# Mutating a minibinder against a YwpF-like protein

Target, a YwpF-like family protein from Bacillaceae (possibly one domain): MKTFRLVSLMVLHQDEQPSRIEEIPLMDGLIINQEDGENSWIVEAFIEKSYKPIFEKAKQANTKLNLQVTISKKSNDPASLLGEVKIIKEMDNSVSVLLEGNLVPSRLNMAEIVLTDLIQQGLQGEGLLAEFKNRLQEKKKPIQN

Starting minibinder, 76 residues: MSEELREFARKLKELFKEFVETSIESLEELLEENEENGDEDDDDIVEKIIEFLKRRFRRFVVILEFRVEIFKKKNQ

The site is mostly β-strand, with adjoining loops. Binder helix 1 lies near the target's N-terminal residues. Helix 2 covers hydrophobic target residues, including Ile32, Phe46 and Leu98, and reaches the acidic Asp28, Glu44 and Asp92.

All structures and binding outcomes here are computed, not measured. Each design is compared with the parent sequence, the best one so far.

## E25K

What does reversing a charge on helix 1 do?

Prediction: Affinity is expected to stay about level. Binder Glu25 only grazes target Arg5, and lysine finds no lasting partner. Binder Glu18 loses its salt bridge to target Lys2, at no evident cost. The parent stays.

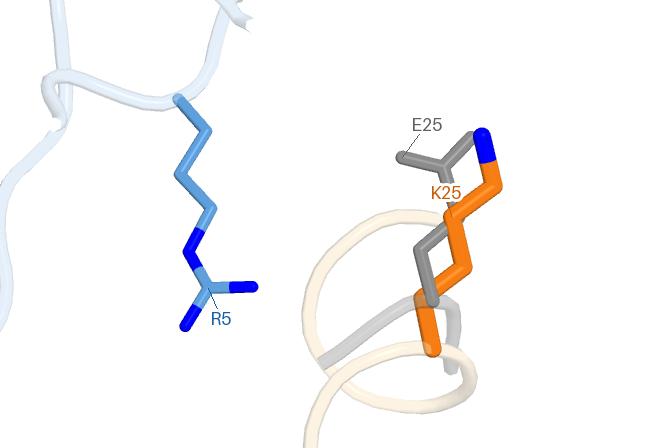
E25K near target Arg5, with the old side chain gray, the new one orange and target residues blue. Only one of the repeated predictions is pictured each time, with dashes for its possible hydrogen bonds; some don't hold up in repeat predictions, and the text doesn't count them.

## S26K and R56K

How does a new lysine on each helix fare?

Prediction: The design is predicted to bind more weakly and is dropped. In the parent, Ser26 has no stable target contact and Arg56 pairs with target Asp28. Lysine keeps that positive charge but offers fewer hydrogen-bonding options. The new pose is too uncertain to show which mutation matters.

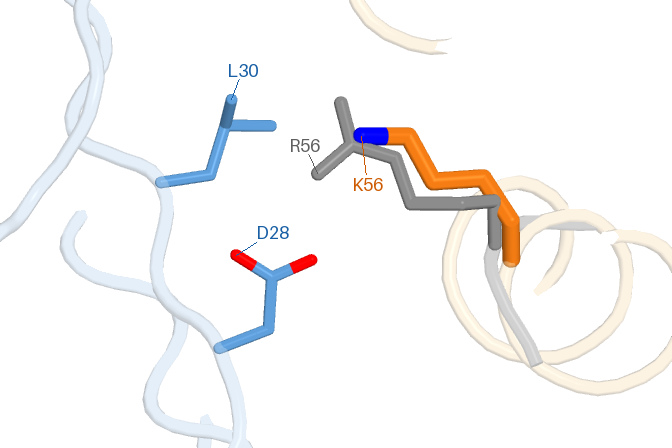
R56K with target Asp28 and Leu30.

## E69Q

What follows from neutralizing this helix 2 glutamate?

Prediction: Computed binding is essentially unchanged. Binder Glu69 brushes target Ile87 and glutamine makes no persistent contact, suggesting a peripheral position. Binder Thr22 gains packing against target Leu30, but the parent stands.

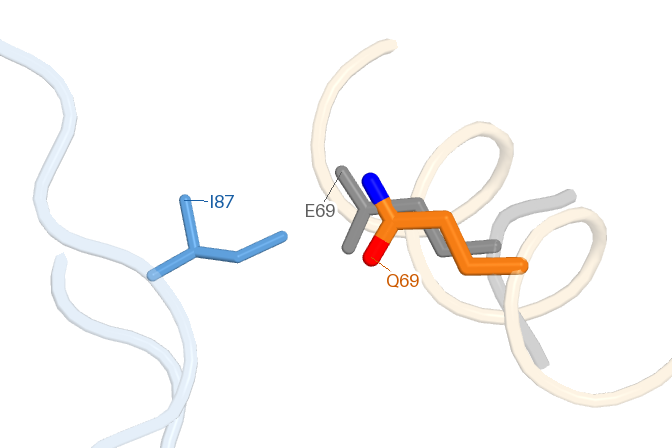
E69Q beside target Ile87.

## R67F

What happens when an aromatic ring replaces arginine late in helix 2?

Prediction: R67F is expected to enhance affinity. Binder Arg67 rests on target Met1 and hydrogen-bonds to Gln34. Phenylalanine gives up that bond and packs against Met1, Ile32 and Gln34, so a nonpolar ring probably suits this patch better. Binder Ile63 loses contact with Ile32, while binder Phe19 meets target Leu30. This becomes the parent sequence.

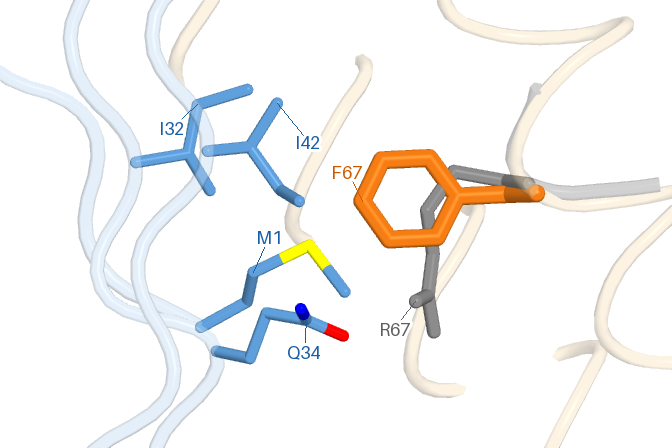
R67F among target Met1, Ile32, Gln34 and Ile42.

## E29R and R59Y

How does binding respond to E29R on helix 1 with R59Y on helix 2?

Prediction: The modelled interface deteriorates sharply, and the pair is discarded. Binder Glu29 normally pairs with target Arg5, while binder Arg59 bridges target Asp28 and Glu44 and lies against Phe46 and Met91. The mutations remove the charges needed for these salt bridges, a plausible cause, though no reliable pose emerges.

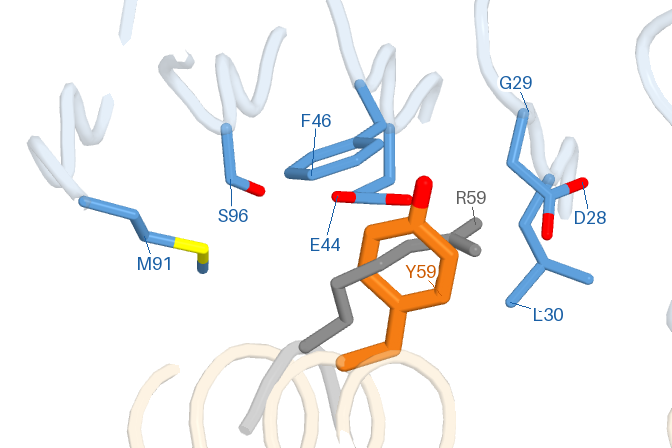
R59Y with nearby target residues, including Asp28, Glu44 and Phe46.

## S26K and R59N

What about lysine at 26 with asparagine at 59?

Prediction: This design is predicted to bind far more weakly, and the parent remains. Binder Ser26 lightly touches target Arg5 and Asp28. Asparagine lacks Arg59's charge and reach toward target Asp28 and Glu44. With no trustworthy pose, and S26K also present in an earlier setback, Arg59's loss cannot take sole blame.

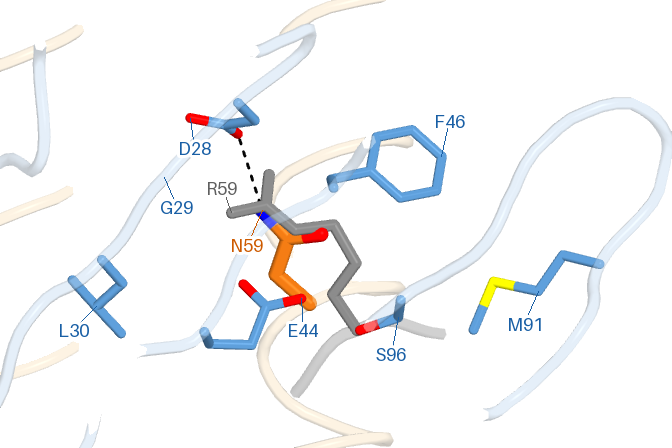
R59N with surrounding target residues, including Asp28, Glu44 and Met91.

## R55D

What does a charge reversal at this helix 2 position do?

Prediction: The mutation is computed to be favorable and is carried forward. Arginine and aspartate both pack against target Phe46, so contacts do not explain the gain. Less positive charge near binder Arg56 and Arg59 might help.

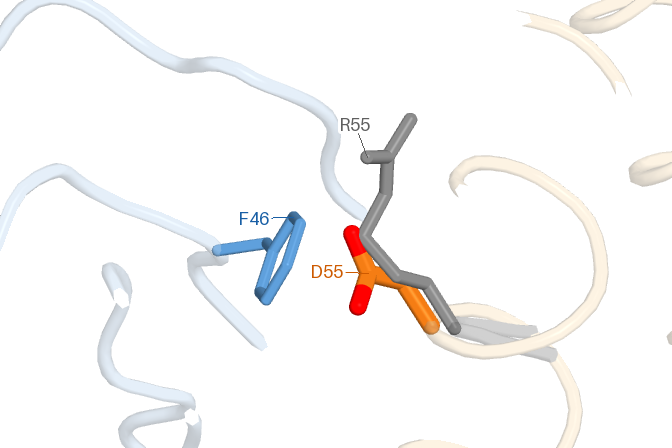
R55D beside target Phe46.

## T22L and E51Q

How do T22L on helix 1 and E51Q on helix 2 fare together?

Prediction: The modelled interface improves, and both enter the parent sequence. Binder Thr22 packs against target Arg5 and Leu30, whereas leucine only skims these, Thr3 and Phe4. Binder Glu51 has no steady partner, but glutamine hydrogen-bonds to target Asp92, which a neutral amide can approach without repulsion. Binder Val62 also gains target Ile87. Neither mutation can be credited alone.

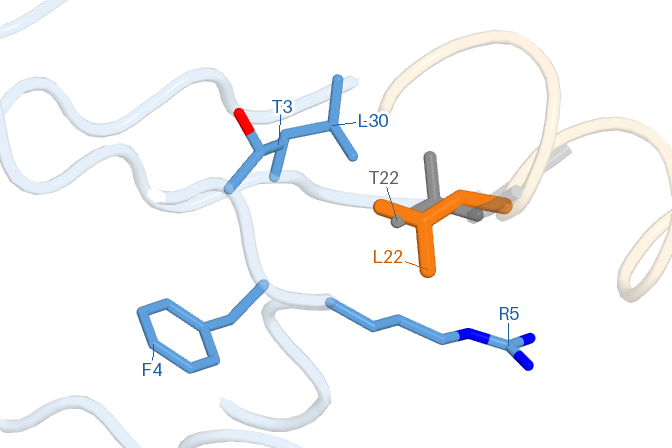
T22L near target Thr3, Phe4, Arg5 and Leu30.

## L22Y and D55I

What comes of tyrosine at 22 and isoleucine at 55?

Prediction: The pair is expected to reduce affinity and is not kept. Binder Tyr22 sits more firmly on target Arg5 and Leu30 than leucine does, and Ile55 retains target Phe46. Binder Gln51 and Arg58 both lose target Asp92, although Arg58 gains a hydrogen bond to the target's Glu90 backbone. The polar losses may contribute, but the cause is unresolved.

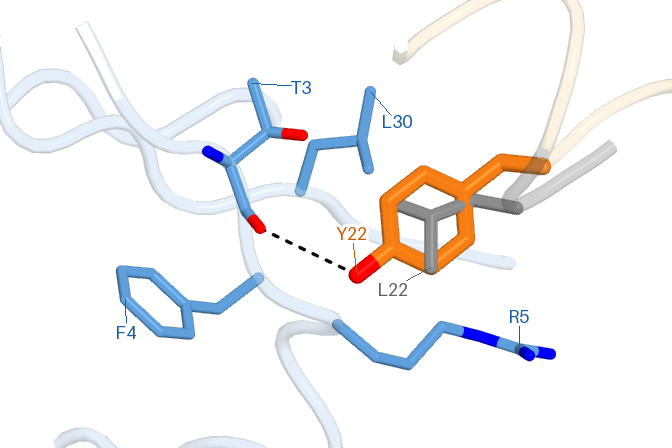
L22Y with target Thr3, Phe4, Arg5 and Leu30.

## E18D and V62R

What if an acid on helix 1 shortens while a side chain on helix 2 lengthens?

Prediction: Expected affinity barely moves, so the parent stays. Binder Asp18 keeps glutamate's hydrogen bond to the target's Thr3 backbone, but loses the bond to its side chain and the packing on Lys2. Binder Arg62, like valine, lies against target Ile87 and Lys89, presumably using its hydrocarbon stem.

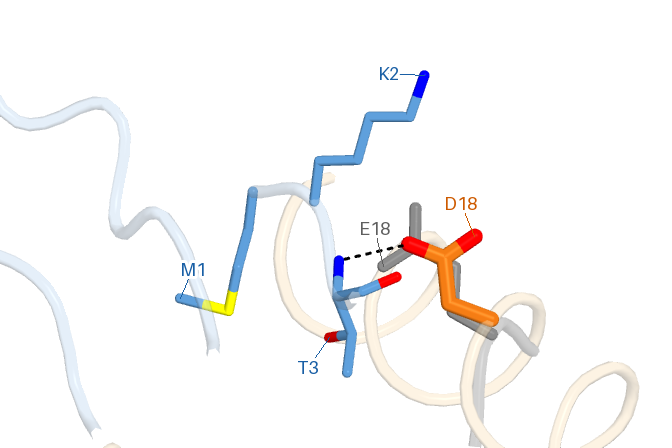
E18D beside target Met1, Lys2 and Thr3.

## E18Q and R58E

What is the effect of E18Q with a charge reversal at 58 on helix 2?

Prediction: The pair is computed to be about neutral and is not adopted. Binder Gln18 preserves the hydrogen bonds to target Thr3 and adds one to the Met1 backbone, so charge seems optional here. Binder Glu58 keeps target Met91 but loses arginine's salt bridge to Asp92. Binder Phe66 loses target Ile87.

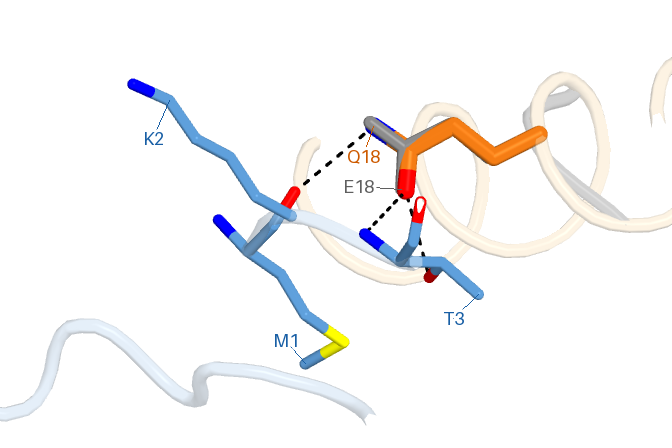
E18Q with target Met1, Lys2 and Thr3.

## F66Y

What does adding a hydroxyl to this helix 2 ring do?

Prediction: Predicted binding is much the same, leaving the parent in place. Both rings pack against target Ile42, Lys86, Ile87, Leu98 and Glu100. Tyrosine adds a hydrogen bond to Glu100, while binder Gln51 loses its bond to target Asp92. A new hydrogen bond need not bring a net gain.

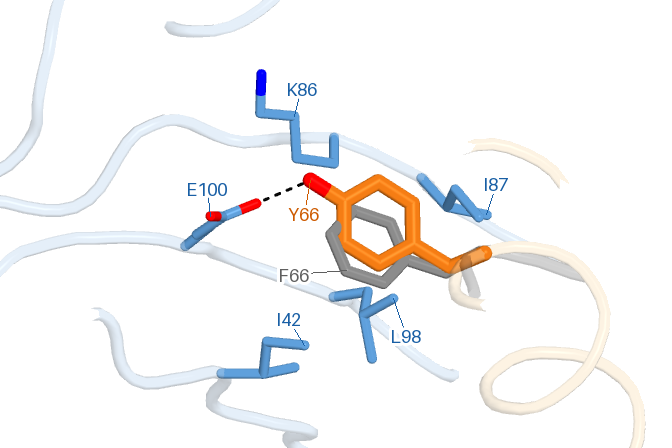
F66Y among target Ile42, Lys86, Ile87, Leu98 and Glu100.

## R58E and L64V

How does R58E behave alongside L64V, also on helix 2?

Prediction: No clear affinity change is expected, and the parent is retained. Binder Glu58 again holds target Met91 without the Asp92 salt bridge. Neither leucine nor valine at 64 steadily touches the target.

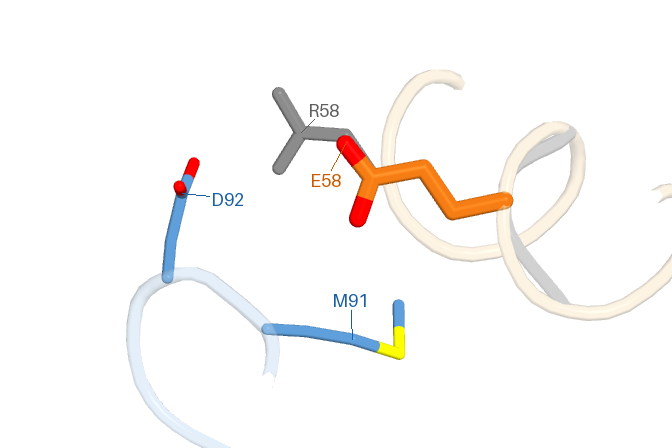
R58E near target Met91 and Asp92.

## R58M

What if position 58 is uncharged?

Prediction: Modelled binding holds roughly steady, and the parent stands. Methionine keeps arginine's packing against target Met91, which binder Asp55 now also touches. This single mutation suggests that the salt bridge from 58 to target Asp92 is dispensable.

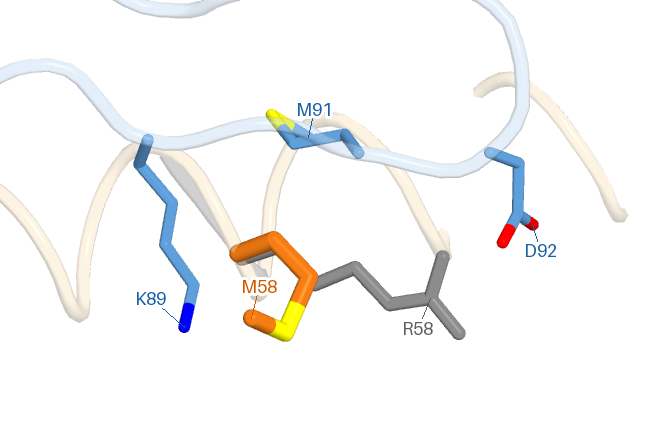
R58M with target Lys89, Met91 and Asp92.

## V62T

What does a polar residue of valine's shape do at 62?

Prediction: The design is predicted to bind about as tightly, and is not carried forward. Valine's packing on target Ile87 and Lys89 gives way to light contact with these and Leu98. The position appears tolerant.

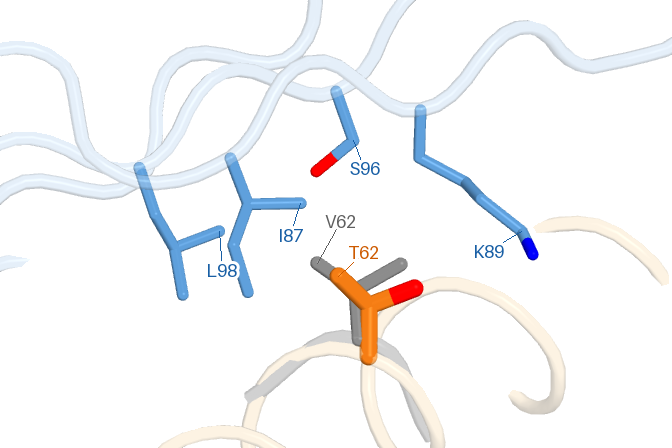
V62T near target Ile87, Lys89, Ser96 and Leu98.

## L22W and F66K

What happens with tryptophan at 22 and lysine at 66?

Prediction: The combination is computed to be unfavorable and is set aside. Binder Trp22 trades leucine's light contacts for packing on target Asp28, Gly29 and Leu30. Binder Lys66 forms a salt bridge with target Glu100, but loses the ring's contacts with Ile42 and Ile87 and brings positive charge near Lys86. Lost hydrophobic packing could explain this, as could bulk at 22.

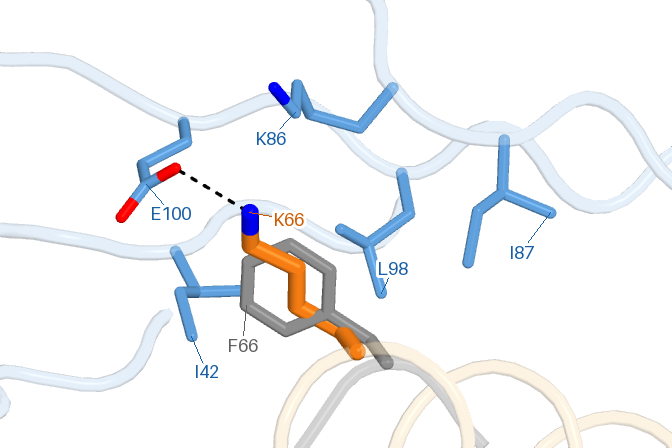
F66K among target Ile42, Lys86, Ile87, Leu98 and Glu100.

## E18Y and V62A

How does tyrosine at 18 combine with alanine at 62?

Prediction: The modelled interface deteriorates, so the parent remains. Binder Tyr18 packs against target Thr3 and Phe4 but lacks the Thr3 backbone hydrogen bond shared by glutamate, aspartate and glutamine. Binder Ala62 keeps target Lys89 and loses Ile87. Either loss could matter.

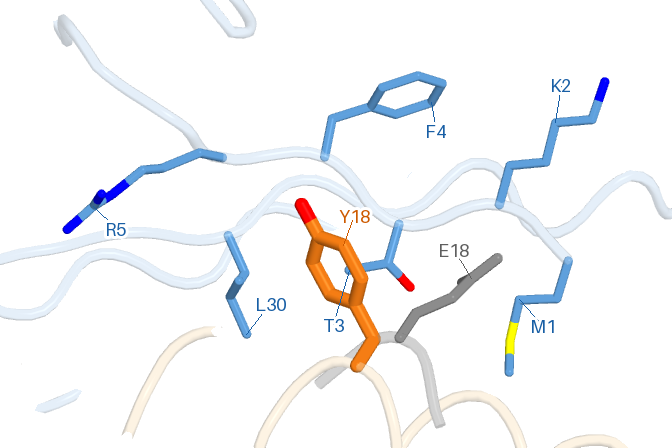
E18Y beside target Met1 through Arg5 and Leu30.

## L15F and R58E

What does L15F on helix 1 do together with R58E?

Prediction: This design is predicted to bind more tightly and becomes the parent sequence. Binder Leu15 packs only against target Met1, while phenylalanine also reaches Thr3 and Ile32. Binder Glu58 keeps target Met91 and loses Asp92. Binder Phe67 exchanges target Gln34 for Ile42, and binder Lys74 pairs with target Asp36. Earlier R58E designs were about neutral, which points toward the larger ring, though L15F is never tested alone.

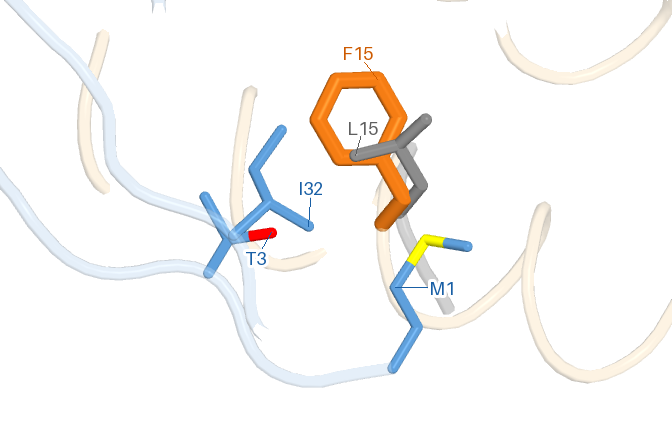
L15F against target Met1, Thr3 and Ile32.

## What this target wants from a binder

The best design carries L15F, T22L, E51Q, R55D, R58E and R67F. It is predicted to bind far more tightly than the starting minibinder, with a confidently modelled interface.

Final sequence: MSEELREFARKLKEFFKEFVELSIESLEELLEENEENGDEDDDDIVEKIIQFLKDRFERFVVILEFFVEIFKKKNQ

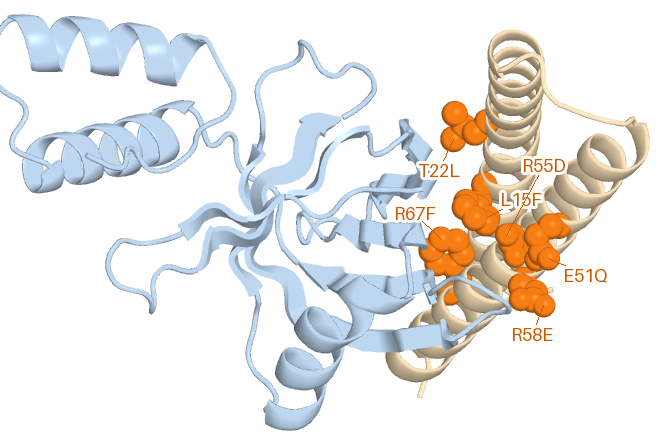
The final complex, with the target pale blue, the binder pale orange and side chains that differ from the start as orange spheres.

The predictions favor aromatic side chains over the target's hydrophobic surface. Binder Phe15 and Phe67 share target Met1 and Ile32, while Phe or Tyr at 66 covers target Ile42, Ile87 and Leu98. Binder Phe19 and Ile63 add packing on target Leu30 and Leu98, respectively.

Around these, the models favor retaining binder Arg59 for target Asp28 and Glu44, Arg56 for Asp28, and Glu29 for Arg5, although each is only changed in a pair. Binder position 18 suits Glu, Gln or Asp, all able to hydrogen-bond to the target's Thr3 backbone. Asp is preferred over Arg at binder position 55, and Leu22 with Gln51 is a favorable combination. Binder positions 25, 58, 64 and 69 tolerate the substitutions tried, and 62 accepts Thr or Arg.

The predictions argue against replacing binder Arg59, and against Lys at 26 or 66, large aromatics at 22, Ile at 55, or Tyr18 with Ala62. These cautions all come from paired mutations, so individual blame remains uncertain.